# Antibody variants against a TfoX C-terminal domain

This site asks a binder to handle charged and nonpolar chemistry at once: its short helices and loops place arginines and aspartates among valines, leucines and a tryptophan. Covering such a surface means displacing water without stranding polar groups. The target is a TfoX C-terminal domain-containing protein from Alphaproteobacteria, and the binder is an antibody Fv. All structures and binding effects here are computed, not measured.

Target: MSDLETLPNIGKVLARRLQTAGIGSSAELRRLGDAAAFRRLRAVLPDDACVSTRLALAGAVRGVRWHDLDPALRQKLAAEAKAPS

Starting design: VH: QVQLQQSGPRLVRPSQTLSLTCAISGDSISSSTASWSWIRQSPSRGLEWLGRTWRKSSWLNDYAVSVKSRITVNPDTSRNQFTLQLNSVTPEDTALYYCARTGGGGPYGSNTLFDYWGQGTLVTVSS VL: QSALTQPASVSGSPGQSITISCTGTSSDIGGEWGVNWYQQHPDKAPKVLLYEDSQRPSGVSSRFSGSKSGNTASLTISGLQAEDQADYHCSSLTDDQLYVFGGGTKLTVL

Computed backbone of the complex, before any changes:
Amino acid sequence: MSDLETLPNIGKVLARRLQTAGIGSSAELRRLGDAAAFRRLRAVLPDDACVSTRLALAGAVRGVRWHDLDPALRQKLAAEAKAPS
Amino acid sequence: QVQLQQSGPRLVRPSQTLSLTCAISGDSISSSTASWSWIRQSPSRGLEWLGRTWRKSSWLNDYAVSVKSRITVNPDTSRNQFTLQLNSVTPEDTALYYCARTGGGGPYGSNTLFDYWGQGTLVTVSS
Amino acid sequence: QSALTQPASVSGSPGQSITISCTGTSSDIGGEWGVNWYQQHPDKAPKVLLYEDSQRPSGVSSRFSGSKSGNTASLTISGLQAEDQADYHCSSLTDDQLYVFGGGTKLTVL
């Protein structure tokens, strides 16, 4: 079991997707950053998962549940993730 | 217009594998904006999403926790269809099985909506 | 066990309004794509009724409306008509990017 699941918002499915994308630890995720991690994941994600994944990563890197993200940041990231790749 | 046409046996013995096929017309199974799901319906559990497949650089899957040890959803690009295999069935797997599409490029603009459904196949698991 | 809880049945008379609830945990129902609703008449596949909590496709009567407050989504049908007698299902994409449905609600129009 990777330490990714110890981060907020990251369950078994997202942890597996991160590992498949070459991001195997919380330290690697924090070093890479949420925007860059999302760009890697977007190449394999179904389009319906992009919004929740983008917010989950933003919260995980910041140590908060995604509901607790700054509202303006949350809206911006969600809108960007809803747009087609 | 997208249409999903299901086929497969309607009676399966316990411990055998349930196999169903969903043929797609009006869209490509390889569409990078769509995903292709199996959903079943029973009186006791209602609608239950089972899993999906989709294509990006490779073929990928998500499966519901309740069935992930027994399920496989496979694409067949040459026939523009996808299949459900559910192993080791019991009578609790008796249900009306649907295939369905989600994703971008549908008529509603929502990526989480099952916008096209197959006609349904009632599968009975019985001795 | 359905991840989203709906009442098993609701009834109303023609012309009345009814509300069907759909409740789950924050992780199951609180996503930014919101809750989708499907209508299912007997022997037919479900069809889209509402999406993203409250969006109504063209062709769906304005008698159908939706909202979400906290972890409860609501479908309201005003001016009930006989053809509204059907099963109603809510659906959501969870935080783990898996789909869940409610147990379904049978609406009877008396």

Numbering is sequential along each chain and follows no antibody scheme. Each variant is built on and compared with the incumbent, the best design so far.

## 1. Heavy-chain L to I at position 60

Heavy-chain L60, in CDR-H2, rests against target V44. The isoleucine variant underperforms in silico, and leucine stays. It cannot be placed reliably, so contacts do not explain the loss.

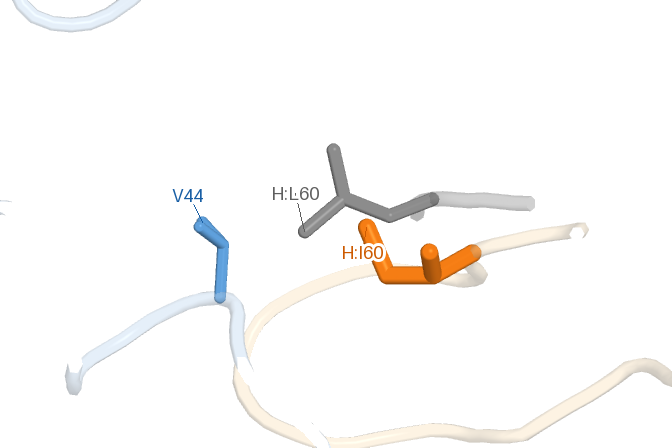
Heavy-chain L to I at position 60 beside target V44, with the old side chain gray, the new one orange and target residues blue. These views use one predicted model apiece and draw its polar contacts as dashes; a bond that most other predictions lack is treated as absent in the text.

## 2. Heavy-chain L to Y at position 60, light-chain Q to S at position 97

Heavy-chain L60 touches target V44, while light-chain Q97, in CDR-L3, meets target A49 and hydrogen-bonds to R17 and S52. The pair is predicted to be helpful and enters the incumbent. Tyrosine keeps the V44 contact, serine keeps A49 and S52, and heavy-chain K56 gains a hydrogen bond to the target L45 backbone. This comparison cannot credit either change alone.

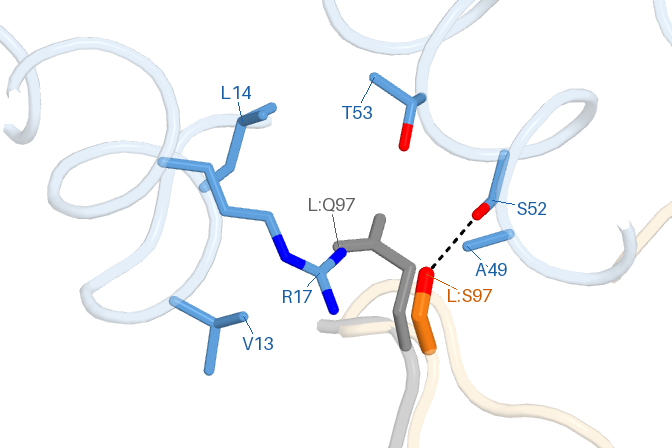
Light-chain Q to S at position 97, with target R17, A49, S52 and T53.

## 3. Light-chain T to L at position 94

Light-chain T94 only grazes target S52. Leucine is predicted to be very harmful and is dropped. No dependable complex emerges; threonine may matter more for the shape of CDR-L3 than for direct contact.

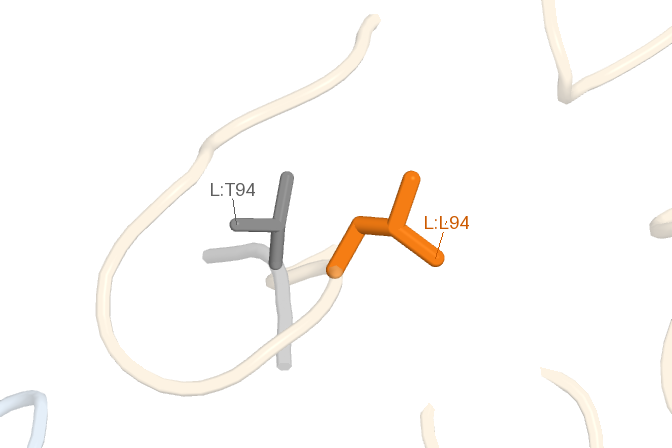
Light-chain T to L at position 94, with no target residue near enough to draw.

## 4. Heavy-chain R to F at position 52

Heavy-chain R52 forms a salt bridge with target D48 and lies against P46, though close to the like charge of R17. The variant underperforms badly in silico, so arginine remains. The new pose is uncertain, but pairing with D48 probably outweighs any repulsion from R17.

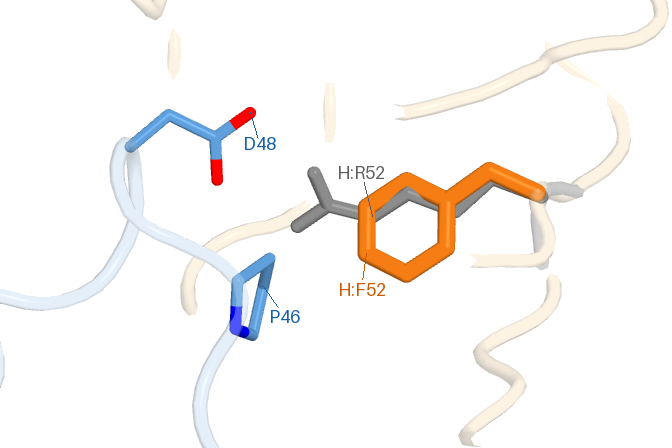
Heavy-chain R to F at position 52, overlaid on the earlier pose, with target P46 and D48.

## 5. Light-chain D to Y at position 96

Light-chain D96 sits against target V13, near the start of a helix. The change is predicted to be strongly harmful and is discarded. Tyrosine hardly reaches V13, suggesting that a bulky ring cannot settle where the small carboxylate does.

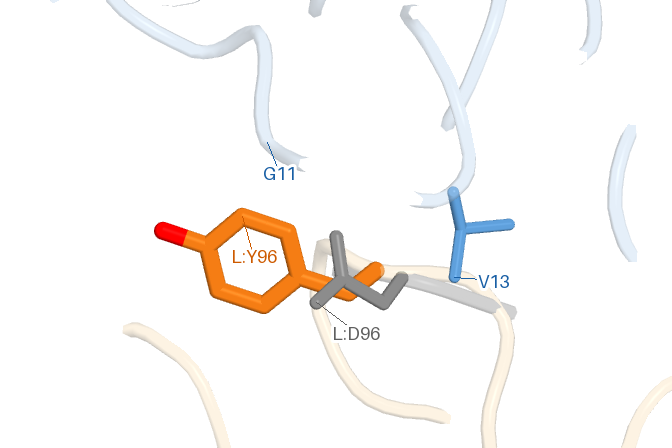
Light-chain D to Y at position 96, with target G11 and V13.

## 6. Heavy-chain S to T at position 32

Heavy-chain S32, in CDR-H1, brushes target D47. Threonine is predicted to be harmless but no improvement, and the incumbent stands. Its contact is equally faint, and heavy-chain K56 loses touch with target A43 at no apparent cost.

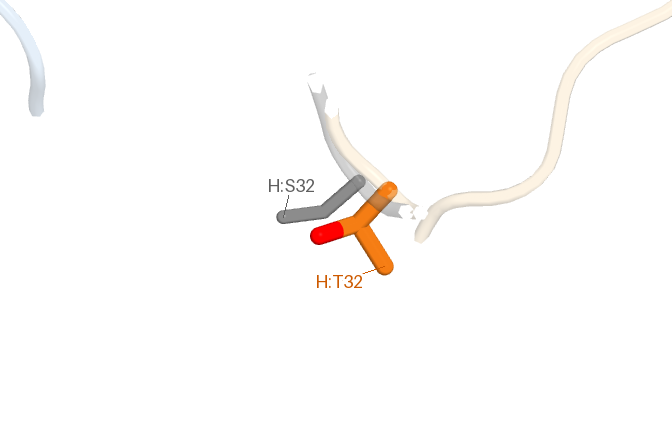
Heavy-chain S to T at position 32, with no target residue in drawing range.

## 7. Light-chain W to G at position 33

Light-chain W33, in CDR-L1, hydrogen-bonds to the target D48 backbone and leans on V51 and K82. Glycine outperforms it in silico and is carried forward. It makes no lasting target contact, but light-chain D96 gains a hydrogen bond to the target K12 backbone. The indole, as seated in this background, may hinder the fit of neighboring CDR-L3.

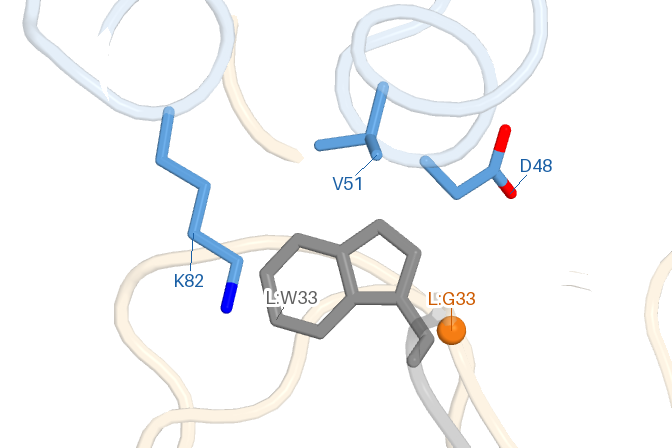
Light-chain W to G at position 33, with target D48, V51 and K82.

## 8. Heavy-chain S to T at position 32

In the new incumbent, heavy-chain S32 still skims target D47. The change is predicted to be neutral and is not kept. Threonine likewise stays at the margin, where its extra methyl group seems to find nothing useful.

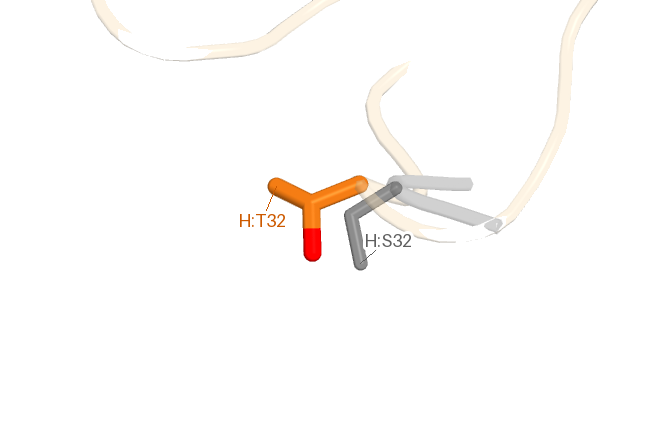
Heavy-chain S to T at position 32, with no target residue close enough to show.

## 9. Heavy-chain K to F at position 56, light-chain L to V at position 98

Heavy-chain K56 touches target V44, hydrogen-bonds to the L45 backbone and pairs with D47; light-chain L98 contacts target V13. Together the changes underperform severely in silico, and neither is retained. There is no trustworthy pose. Phenylalanine cannot replace lysine's polar bonds, and valine has less reach than leucine, so either could be responsible.

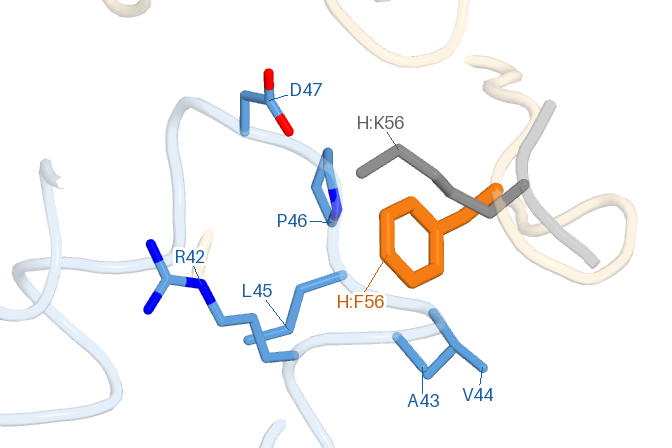
Heavy-chain K to F at position 56, overlaid on the earlier pose, with target R42 through D47.

## 10. Heavy-chain T to R at position 33

Heavy-chain T33 makes glancing contact with target D47. The variant runs about level in silico, leaving the incumbent in place. Arginine forms a salt bridge with D47 and reaches target P84, while the heavy-chain G109 backbone bonds to target K82. Desolvating and ordering a long side chain may cancel these gains.

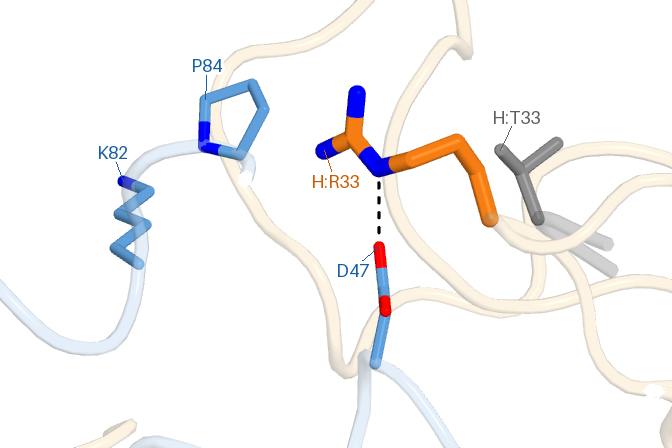
Heavy-chain T to R at position 33, with target D47, K82 and P84.

## 11. Light-chain D to I at position 95

Light-chain D95 forms a salt bridge with target R65 and both touches and hydrogen-bonds to W66. Isoleucine is predicted to be helpful and joins the incumbent. It nestles among target S52, A56 and W66, and light-chain S26 picks up target H67. Nonpolar burial apparently outweighs the losses, which include hydrogen bonds from heavy-chain N111 and light-chain S97.

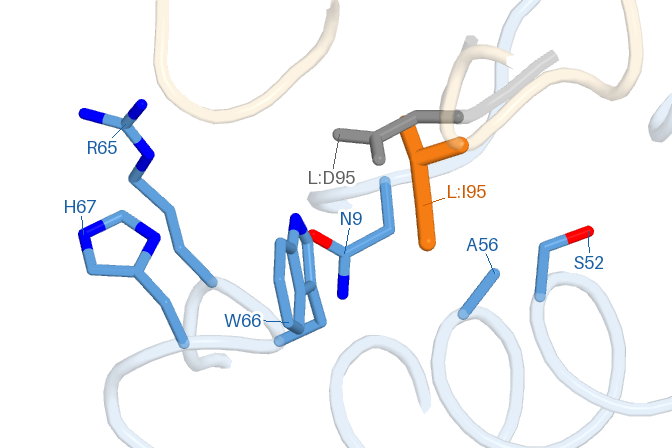
Light-chain D to I at position 95, with target S52, A56, R65 and W66.

## 12. Heavy-chain Y to F at position 60, light-chain D to F at position 96

Heavy-chain Y60 lies on target V44, and light-chain D96 now hydrogen-bonds to the target backbone from G11 through L14. This variant underperforms by a wide margin in silico and is set aside. Heavy-chain F60 keeps V44, whereas light-chain F96 meets target N9 and G11 without those bonds, and light-chain L98 loses target V13. Given variant 5, position 96 is the likelier cause.

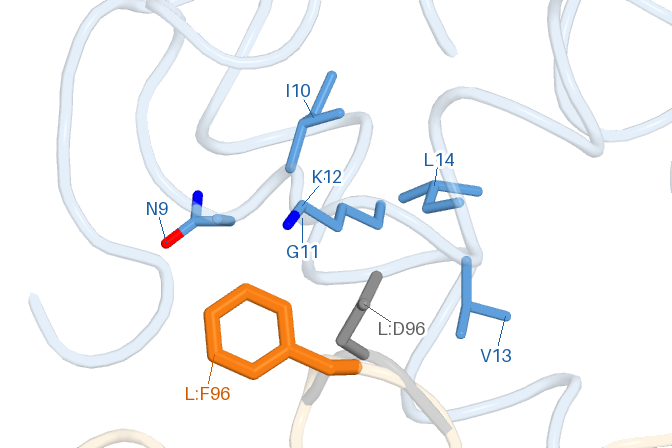
Light-chain D to F at position 96, with target N9 through L14.

## 13. Light-chain S to Q at position 97

Light-chain S97 currently hydrogen-bonds to target R17. Restoring glutamine is predicted to be harmful, so serine stays. Glutamine bonds to target R17 and T53 and touches A49, so lost contacts do not explain the result. A smaller residue may fit with less strain, which suggests that serine contributes in variant 2.

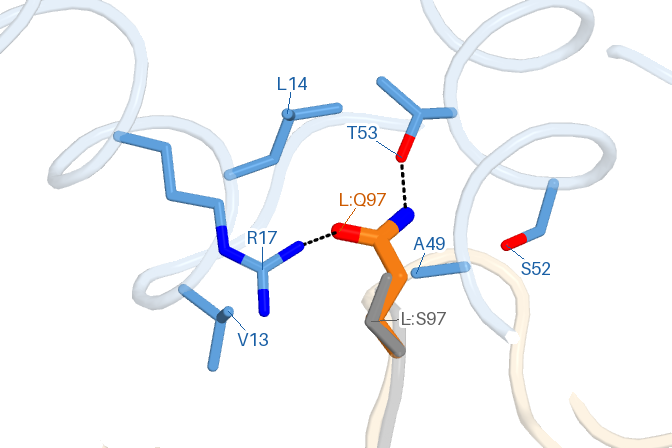
Light-chain S to Q at position 97, with target R17, A49, S52 and T53.

## 14. Heavy-chain T to D at position 112

Heavy-chain T112, in CDR-H3, lightly touches target D48. Aspartate underperforms sharply in silico and is not adopted. It remains at the fringe of D48, where like charges probably repel. Light-chain D96 loses its bonds to target G11 and K12, and gains elsewhere, including a salt bridge from light-chain E52 to target K82, do not compensate.

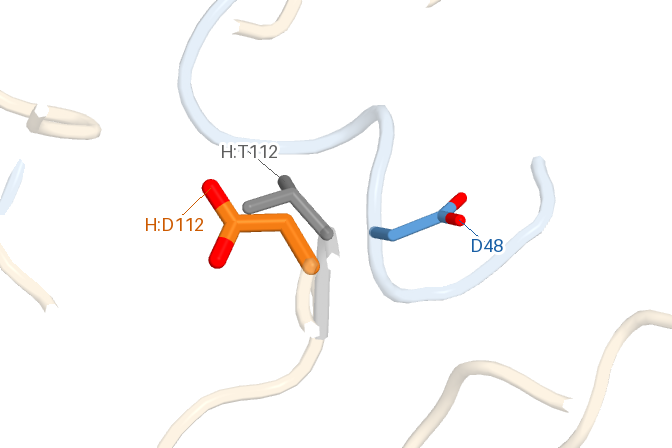
Heavy-chain T to D at position 112, with target D48.

## 15. Light-chain G to W at position 33

Light-chain G33 has no persistent contact with the target. Returning tryptophan outperforms the incumbent in silico, and the change is kept. The ring now lies against target V51, S52, L55 and W66, a different seat from before, although light-chain S26 and S97 lose bonds to target R65 and R17, respectively. Only light-chain I95 distinguishes this background from that of variant 7, so it plausibly helps the indole reach this nonpolar patch.

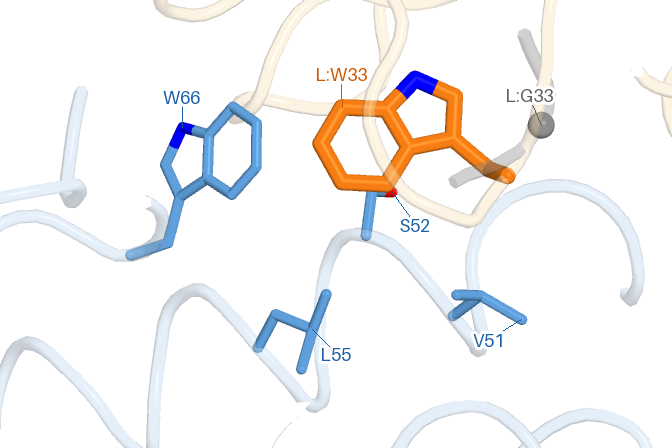
Light-chain G to W at position 33, with target V51, S52, L55 and W66.

## 16. Light-chain S to L at position 97

Light-chain S97 now touches target A49 and hydrogen-bonds to S52 and T53. Leucine is predicted to be highly harmful, and serine is retained. Leucine presses on target R17 and A49 without those hydrogen bonds, while light-chain W33 loses target L55. As with glutamine, extra bulk seems poorly tolerated.

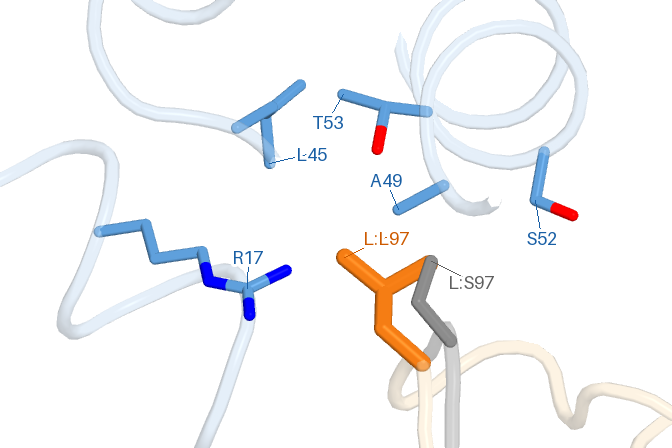
Light-chain S to L at position 97, with target R17, A49, S52 and T53.

## 17. Light-chain I to N at position 95

Light-chain I95 fits against target N9, A56 and W66. In silico, asparagine greatly underperforms it, and the incumbent holds. Asparagine keeps N9 and W66 and adds a hydrogen bond to W66, but loses A56. As with aspartate, polar bonding appears a poor substitute for hydrophobic packing here.

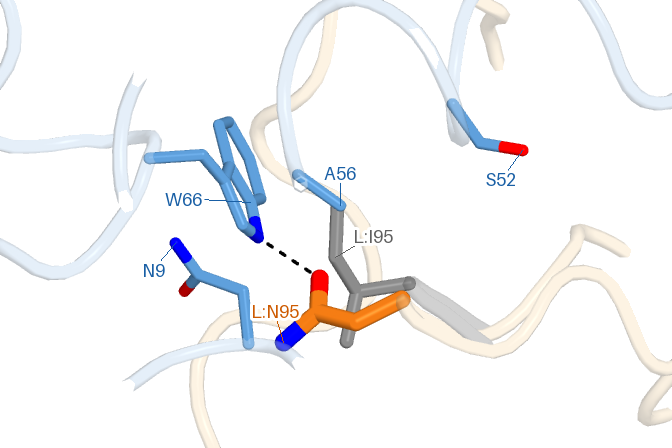
Light-chain I to N at position 95, with target N9, S52, A56 and W66.

## What the predictions favor

The best design overall is variant 15: VH: QVQLQQSGPRLVRPSQTLSLTCAISGDSISSSTASWSWIRQSPSRGLEWLGRTWRKSSWYNDYAVSVKSRITVNPDTSRNQFTLQLNSVTPEDTALYYCARTGGGGPYGSNTLFDYWGQGTLVTVSS VL: QSALTQPASVSGSPGQSITISCTGTSSDIGGEWGVNWYQQHPDKAPKVLLYEDSQRPSGVSSRFSGSKSGNTASLTISGLQAEDQADYHCSSLTIDSLYVFGGGTKLTVL

It far outperforms the start in silico, with a confidently modelled interface. It carries heavy-chain L to Y at position 60, light-chain D to I at position 95 and light-chain Q to S at position 97.

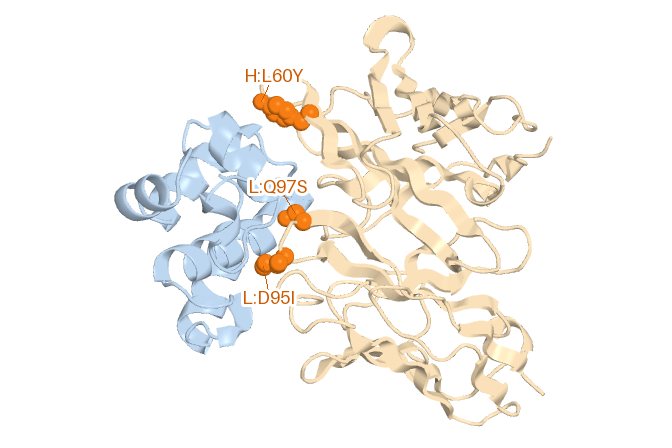
The final complex, with the target pale blue, the binder pale orange and side chains that differ from the start as orange spheres.

In the heavy chain, the predictions favor charge complementarity. Heavy-chain R52 and K56 pair with target D48 and D47, and heavy-chain D62 with target R16 and R17. Hydrogen bonds from heavy-chain S35 and T102 and light-chain Y99 also surround target D48. Heavy-chain W54 and Y60 cover target V44 through P46, though tyrosine's own benefit is never isolated.

In the light chain, they favor aspartate at position 96, where it appears to cap the helix start at target G11 through L14, and a small hydroxyl at position 97 for target S52 and T53. The patch around target W66 suits nonpolar light-chain I95 together with W33; that tryptophan is favored alongside isoleucine at position 95 but disfavored alongside aspartate.

The predictions argue against aromatic rings at light-chain 96, bulk at 97, polar residues at 95 and leucine at 94. In the heavy chain, they disfavor isoleucine at 60, trading the charge at 52 for a ring, and placing an acid at 112 beside target D48.